# Designing a nanobody against a NADH dehydrogenase subunit from Methanospirillum

Target, possibly one domain of the full protein: MRKEGQETIEVTLQTLASEVQKQKDIGSRLVQICCARIGDDFELHYSFEHVDQDQKFKFVDLKLITDAGSPINSITGIYFAAFGYENEISDLYGLKIQGNLLDFKGTFITTSIPYPFGKPTVAKKEGA

Starting nanobody, numbered sequentially along the chain: DVQLVESGGGLVQPGGSLRLSCAYSGSGYSVFVVDWYRQAPGKERELVAGIFLFIKGDADSTNYADSVKGRFTISRDSAKNTVYLQMNSLKPEDTAVYYCNAEAMRGRRGDNYWGQGTQVTVSS

Every structure here is computed, and every change in binding is a prediction, not a measurement.

## F32R

Problem: F32 sits in CDR1 of the binder. The substitution F32R trades an aromatic ring for a long, positively charged chain. What happens to binding?

Solution: F32R is predicted to leave binding about unchanged, so the template stays as it was. F32 rests against the target's F80, and R32 does too. The long arginine chain can probably cover an aromatic ring much as phenylalanine does.

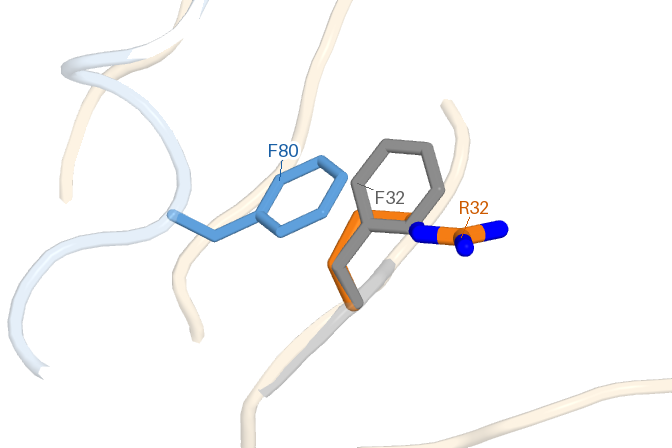
F32R near the target's F80, with the old side chain in gray, the new one in orange and the target's residues in blue. Dashes in these pictures mark polar contacts in a single prediction; the text goes by what most predictions agree on, which may be fewer bonds.

## E103F

Problem: E103 lies in CDR3. E103F replaces a negatively charged side chain with a large, greasy ring. Does the interface gain or lose?

Solution: E103F is predicted to impair binding severely, and the template is kept. E103 lies against the target's Y79, F80 and A81, and its side chain hydrogen-bonds to the backbone of F80 and A81. With F103, the model finds no reliable placement for the binder. A likely reason is that phenylalanine's side chain cannot form those hydrogen bonds.

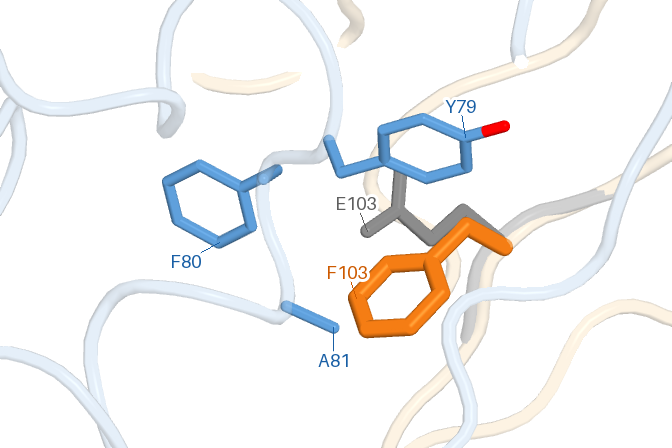
E103F beside the target's Y79, F80 and A81.

## N112F

Problem: N112 is near the end of CDR3. N112F swaps a small polar side chain for a large aromatic one. Is the exchange worthwhile?

Solution: N112F is predicted to improve binding, and it is carried into the template. N112 only grazes the target's R29, L30 and Y79, whereas F112 sits firmly against all three and A81 as well. The binder also shifts in its modelled pose. The larger, greasier surface probably suits this patch better than asparagine's polar group.

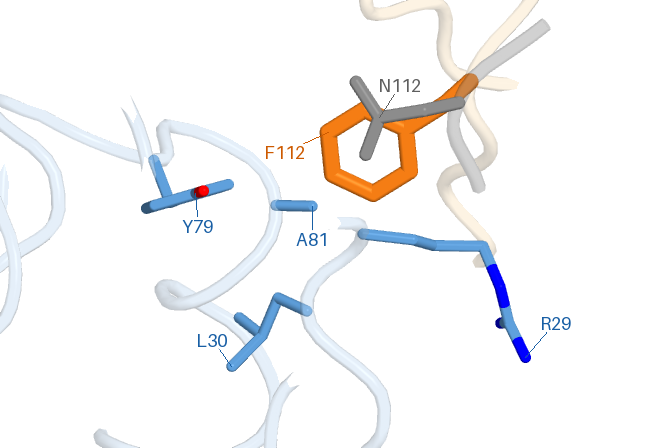
N112F beside the target's R29, L30, Y79 and A81.

## R108K

Problem: R108 is another CDR3 residue. R108K keeps the positive charge but changes the group that carries it. Is charge enough?

Solution: The modelled interface deteriorates badly with R108K, and the template is unchanged. R108 rests against the target's F108; for the lysine variant, no dependable pose emerges. Since the charge is the same, charge alone cannot account for the loss, and the contacts do not explain its size.

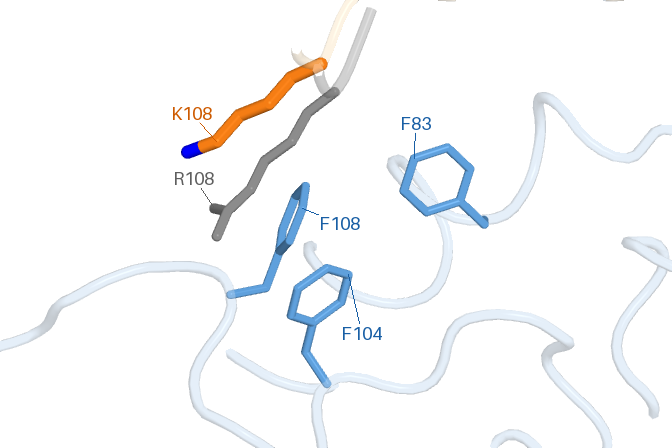
R108K near the target's F83, F104 and F108.

## E103F with F112 in place

Problem: The template now carries F112. Here E103F is made again, in these new surroundings. Does the neighbouring aromatic ring alter the result?

Solution: E103F is again predicted to diminish binding by a large margin, and the template keeps E103. In this template E103 lies against the target's Y79 and F80 and hydrogen-bonds through its side chain to the backbone of F80. The variant once more has no trustworthy pose. The lost hydrogen bond is again a plausible cause.

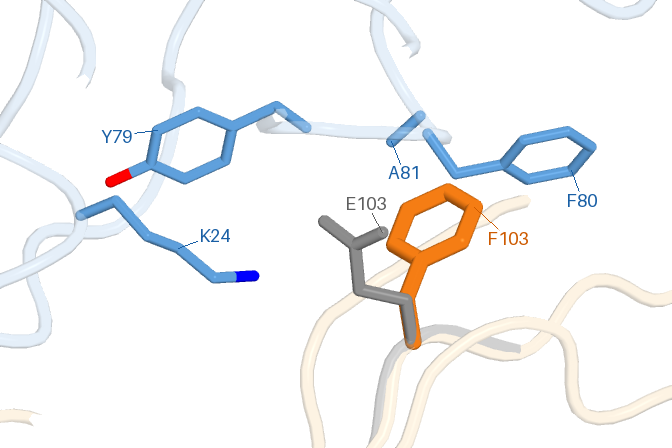
E103F on the F112 template, with the target's K24, Y79, F80 and A81.

## F52M and G110A

Problem: Two substitutions arrive together. F52M, in CDR2, replaces a rigid ring with a flexible, greasy chain; G110A, in CDR3, adds a single methyl group. What does the pair do?

Solution: The pair is predicted to boost binding, and both substitutions join the template. F52 touches the target's G77 and L101, while M52 keeps only L101. G110 has no lasting contact, but A110 sits against A81. Elsewhere, the binder's E44 gains Q53, M105 gains L102 and R108 gains F104, while F54 loses F80 and L101. The improvement cannot be divided between the two substitutions.

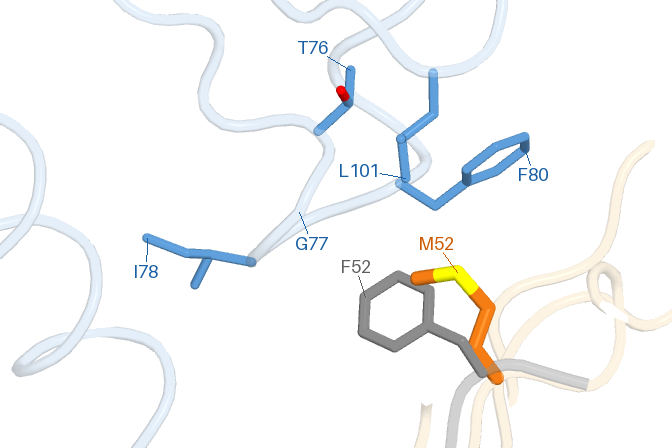
F52M near the target's T76, G77, I78, F80 and L101.

## R108M

Problem: R108M removes the positive charge from this CDR3 position but keeps a long, flexible chain. How much does the charge matter?

Solution: Binding is predicted to stay about the same, and the template keeps R108. Arginine lies against the target's F104 and F108 and hydrogen-bonds through its side chain to the backbone of F108. Methionine gives up that bond but touches F83, F104 and F108. Its greasy contact with these rings may offset the lost bond, even though contacts of E44 with Q53 and M105 with L102 also disappear.

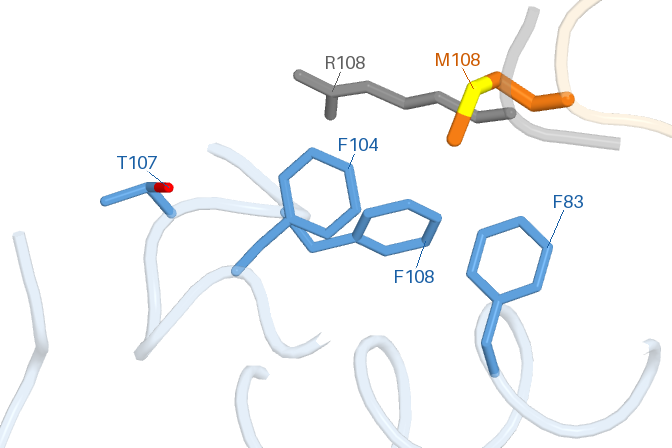
R108M near the target's F83, F104, T107 and F108.

## D35T and E103S

Problem: D35T in CDR1 and E103S in CDR3 each replace an acidic side chain with a small, uncharged one. Can the interface do without both acids?

Solution: This variant is predicted to impair binding greatly, so neither substitution is kept. D35 and E103 both form salt bridges with the target's K24. E103 also lies against Y79 and F80 and hydrogen-bonds to the backbone of F80 and A81. The variant has no reliable pose. Losing both negative charges opposite K24 is a probable cause, though the two effects cannot be separated.

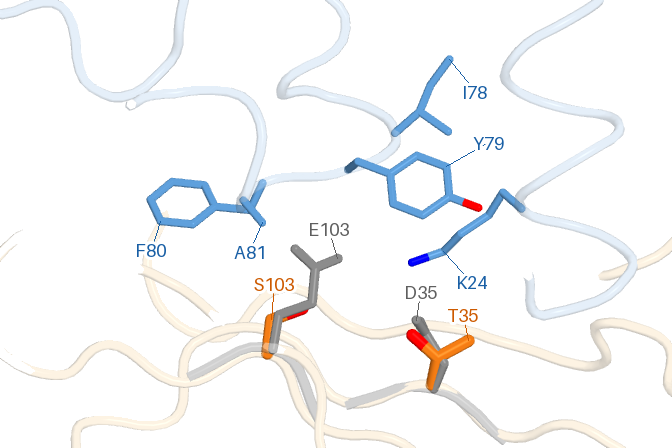
D35T and E103S near the target's K24, I78, Y79, F80 and A81.

## F32R with M52, A110 and F112 in place

Problem: F32R returns, now on a template carrying M52, A110 and F112. Does the altered background change its effect?

Solution: This time F32R is predicted to improve binding, and R32 enters the template. Both F32 and R32 rest against the target's F80, just as before, but the binder's M105 now reaches F80 too. That extra greasy contact may help. The contacts do not settle why the same substitution made no difference earlier.

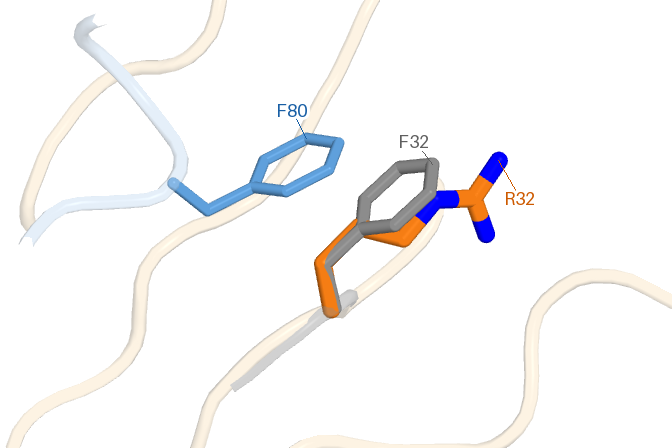
F32R near the target's F80 on the later template.

## R108G

Problem: R108G strips the side chain from position 108 altogether. Can the backbone manage alone?

Solution: R108G is predicted to diminish binding drastically, and the template retains R108. The arginine's contacts with the target's F104 and F108, and its hydrogen bond to the backbone of F108, all vanish. G108 merely brushes F83. Glycine probably has too little surface to cover the aromatic residues here.

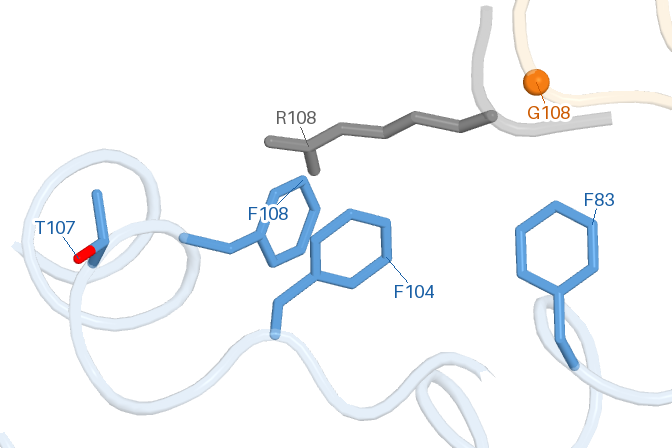
R108G near the target's F83, F104, T107 and F108.

## F112I

Problem: F112I keeps a greasy side chain in CDR3 but gives up the aromatic ring. Is greasiness sufficient?

Solution: The modelled interface deteriorates sharply, and F112 remains in the template. F112 lies against the target's R29, L30, Y79 and A81; I112 holds no lasting contact, and the binder moves to a different pose. Isoleucine is greasy too, so the ring's size and flat shape probably matter here.

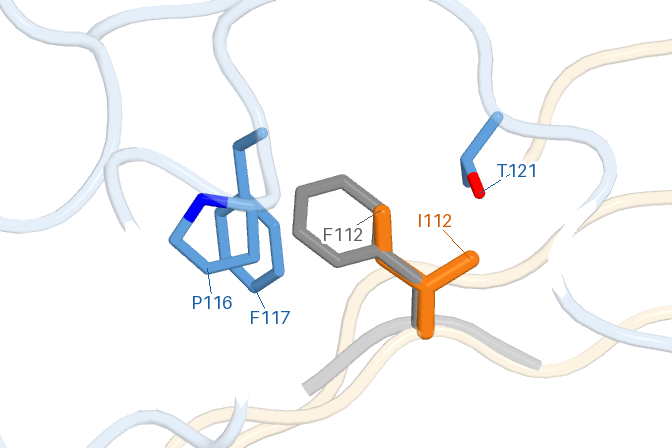
F112I in the variant's pose, with the target's P116, F117 and T121.

## E103V and M105I

Problem: Two CDR3 positions change together. E103V replaces an acid with a small, greasy side chain, and M105I replaces a flexible chain with a branched one. Does the interface tolerate this?

Solution: Together they are predicted to impair binding severely, and neither is retained. E103 supplies the salt bridge with the target's K24, the contacts with Y79 and F80, and the hydrogen bonds to the backbone of F80 and A81. M105 touches F80, F83 and L102. The variant yields no dependable pose. Valine's lack of charge and hydrogen-bonding groups is a likely contributor, but the share due to M105I is unknown.

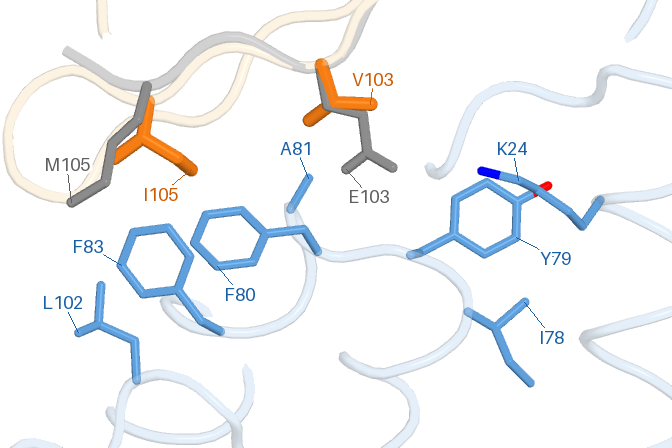
E103V and M105I near the target's K24, Y79, F80, F83 and L102.

## F112Y

Problem: F112Y preserves the aromatic ring and adds a hydroxyl group. Does so small a change register?

Solution: F112Y is predicted to impair binding, though less severely than F112I, and the template keeps phenylalanine. Y112 still touches the target's R29, Y79 and A81 but loses L30. The polar hydroxyl may fit poorly in a greasy patch.

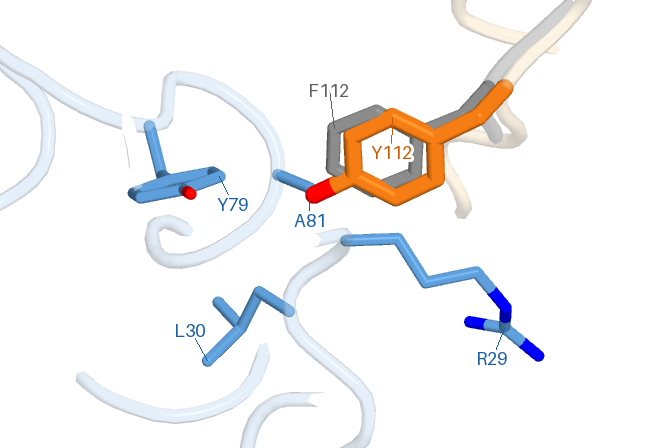
F112Y beside the target's R29, L30, Y79 and A81.

## E103D

Problem: E103D keeps the negative charge on a side chain one carbon shorter. Is the acid all that counts?

Solution: Binding is predicted to weaken, and the template keeps E103. D103 still touches the target's F80 and hydrogen-bonds to its backbone. It loses the salt bridge with K24, the contact with Y79 and the hydrogen bond to the backbone of A81. The binder's F54 gains F80 and L101, apparently without making up the difference. The shorter chain probably cannot satisfy all of glutamate's partners at once.

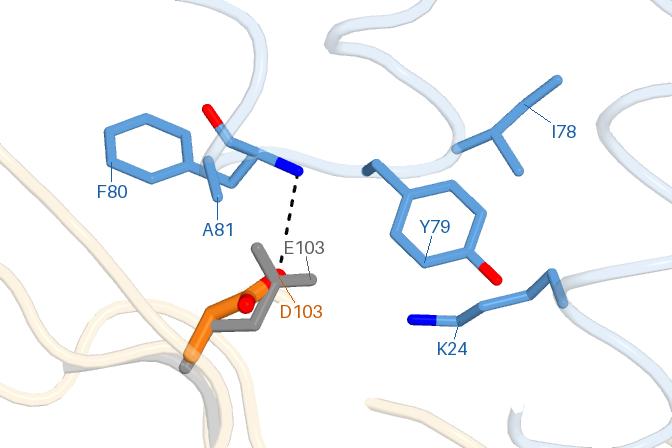
E103D near the target's K24, I78, Y79, F80 and A81.

## R108S and R109M

Problem: In CDR3, R108S introduces a short polar side chain while R109M exchanges a charged chain for a greasy one. What is the joint effect?

Solution: The pair is predicted to diminish binding, and the template is unchanged. S108 keeps contact with the target's F108 but loses F104 and the hydrogen bond to the backbone of F108. R109 only skims F83, and M109 has no lasting contact. Serine's small size is a plausible cause, although the two substitutions were not tested apart.

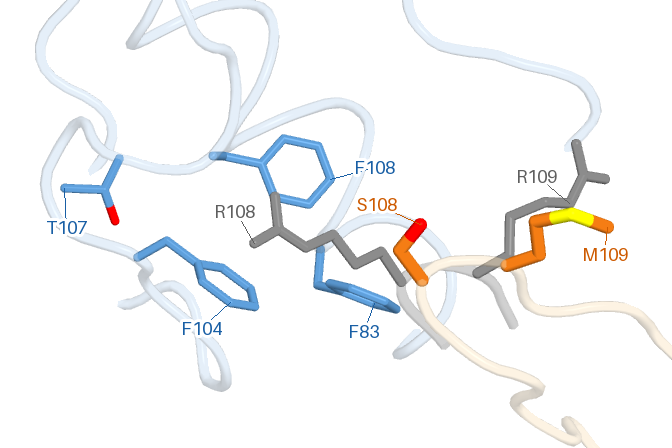
R108S and R109M near the target's F83, F104, T107 and F108.

## V33I

Problem: V33, in CDR1, becomes isoleucine, gaining just one carbon. Is a slightly larger greasy side chain useful?

Solution: V33I is predicted to impair binding strongly, so V33 stays. Valine lightly touches the target's K24 and F80, while I33 sits more firmly against F80. The binder's pose shifts as well. The added bulk may be hard to accommodate, but the listed contacts do not explain so large a loss.

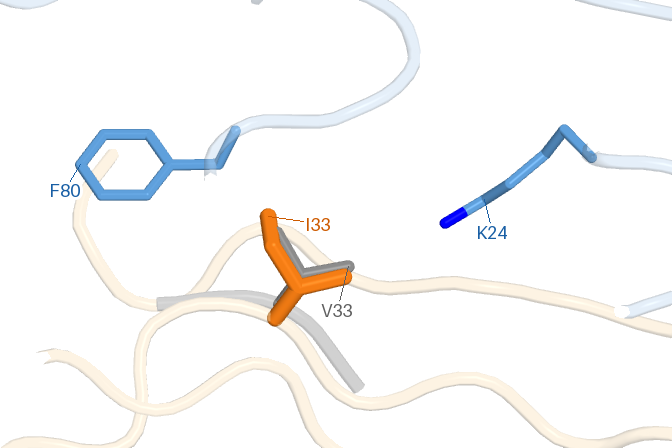
V33I near the target's K24 and F80.

## E103N and R108L

Problem: E103N replaces the acid with a neutral polar side chain, while R108L puts a greasy one in place of arginine. How does the CDR3 pair fare?

Solution: The modelled interface deteriorates greatly, and neither substitution is carried forward. E103's salt bridge with the target's K24 and R108's contacts with F104 and F108 are both at stake, as are the hydrogen bonds each makes to the target's backbone. No reliable pose results. Losing the charge opposite K24 probably hurts, but the pair leaves the blame undivided.

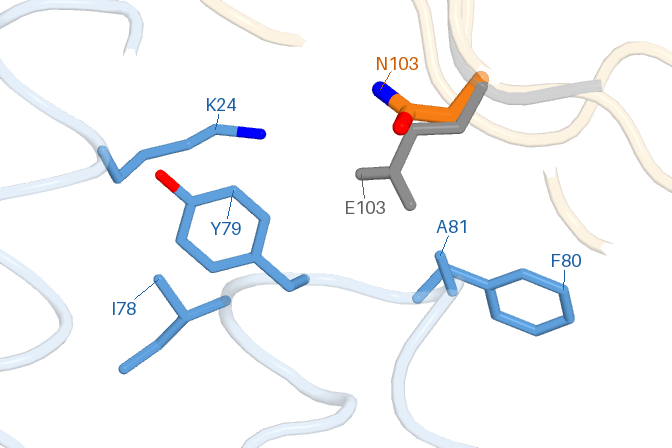
E103N near the target's K24, I78, Y79, F80 and A81.

## The best design

The best design is the template carrying F32R, F52M, G110A and N112F. It is predicted to bind far better than the starting nanobody.

Final nanobody: DVQLVESGGGLVQPGGSLRLSCAYSGSGYSVRVVDWYRQAPGKERELVAGIMLFIKGDADSTNYADSVKGRFTISRDSAKNTVYLQMNSLKPEDTAVYYCNAEAMRGRRADFYWGQGTQVTVSS

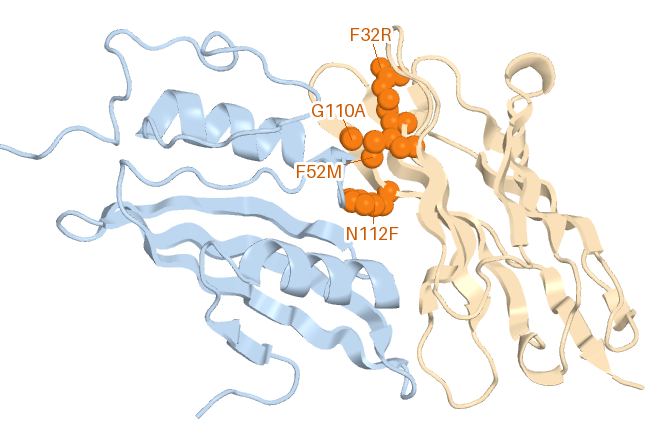
The whole final complex, with the target in pale blue, the binder in pale orange and the side chains that differ from the start as orange spheres.

## What this target wants from a binder

The predictions favor an acid of glutamate's length at position 103, where it can meet the target's K24 and the backbone of F80 and A81. Aspartate is predicted to be worse, and phenylalanine far worse. The serine, valine and asparagine variants also fare far worse, but each came with a second substitution. D35 offers K24 another negative charge; its own importance is untested.

At position 112, they favor phenylalanine against R29, L30, Y79 and A81. Asparagine, tyrosine and isoleucine all do less well, so both the ring and its greasy character seem to count.

Position 108 needs a side chain that covers F104 and F108. Arginine and methionine are predicted to be about equal, whereas glycine and, less explicably, lysine are much worse. Length or charge alone is therefore no guide.

Around F80, R32 is favored in the final background, M105 adds greasy contact, and V33 is best left unenlarged. M52 and A110 are favored as a pair, with their separate merits unknown. The framework residues Y37, L47 and W114 contact the K24–G27 stretch; with no substitution tried there, keeping them is the cautious choice.

Above all, the predictions advise against removing the acid at 103, shrinking the side chain at 108 to glycine, or giving up the phenylalanine at 112.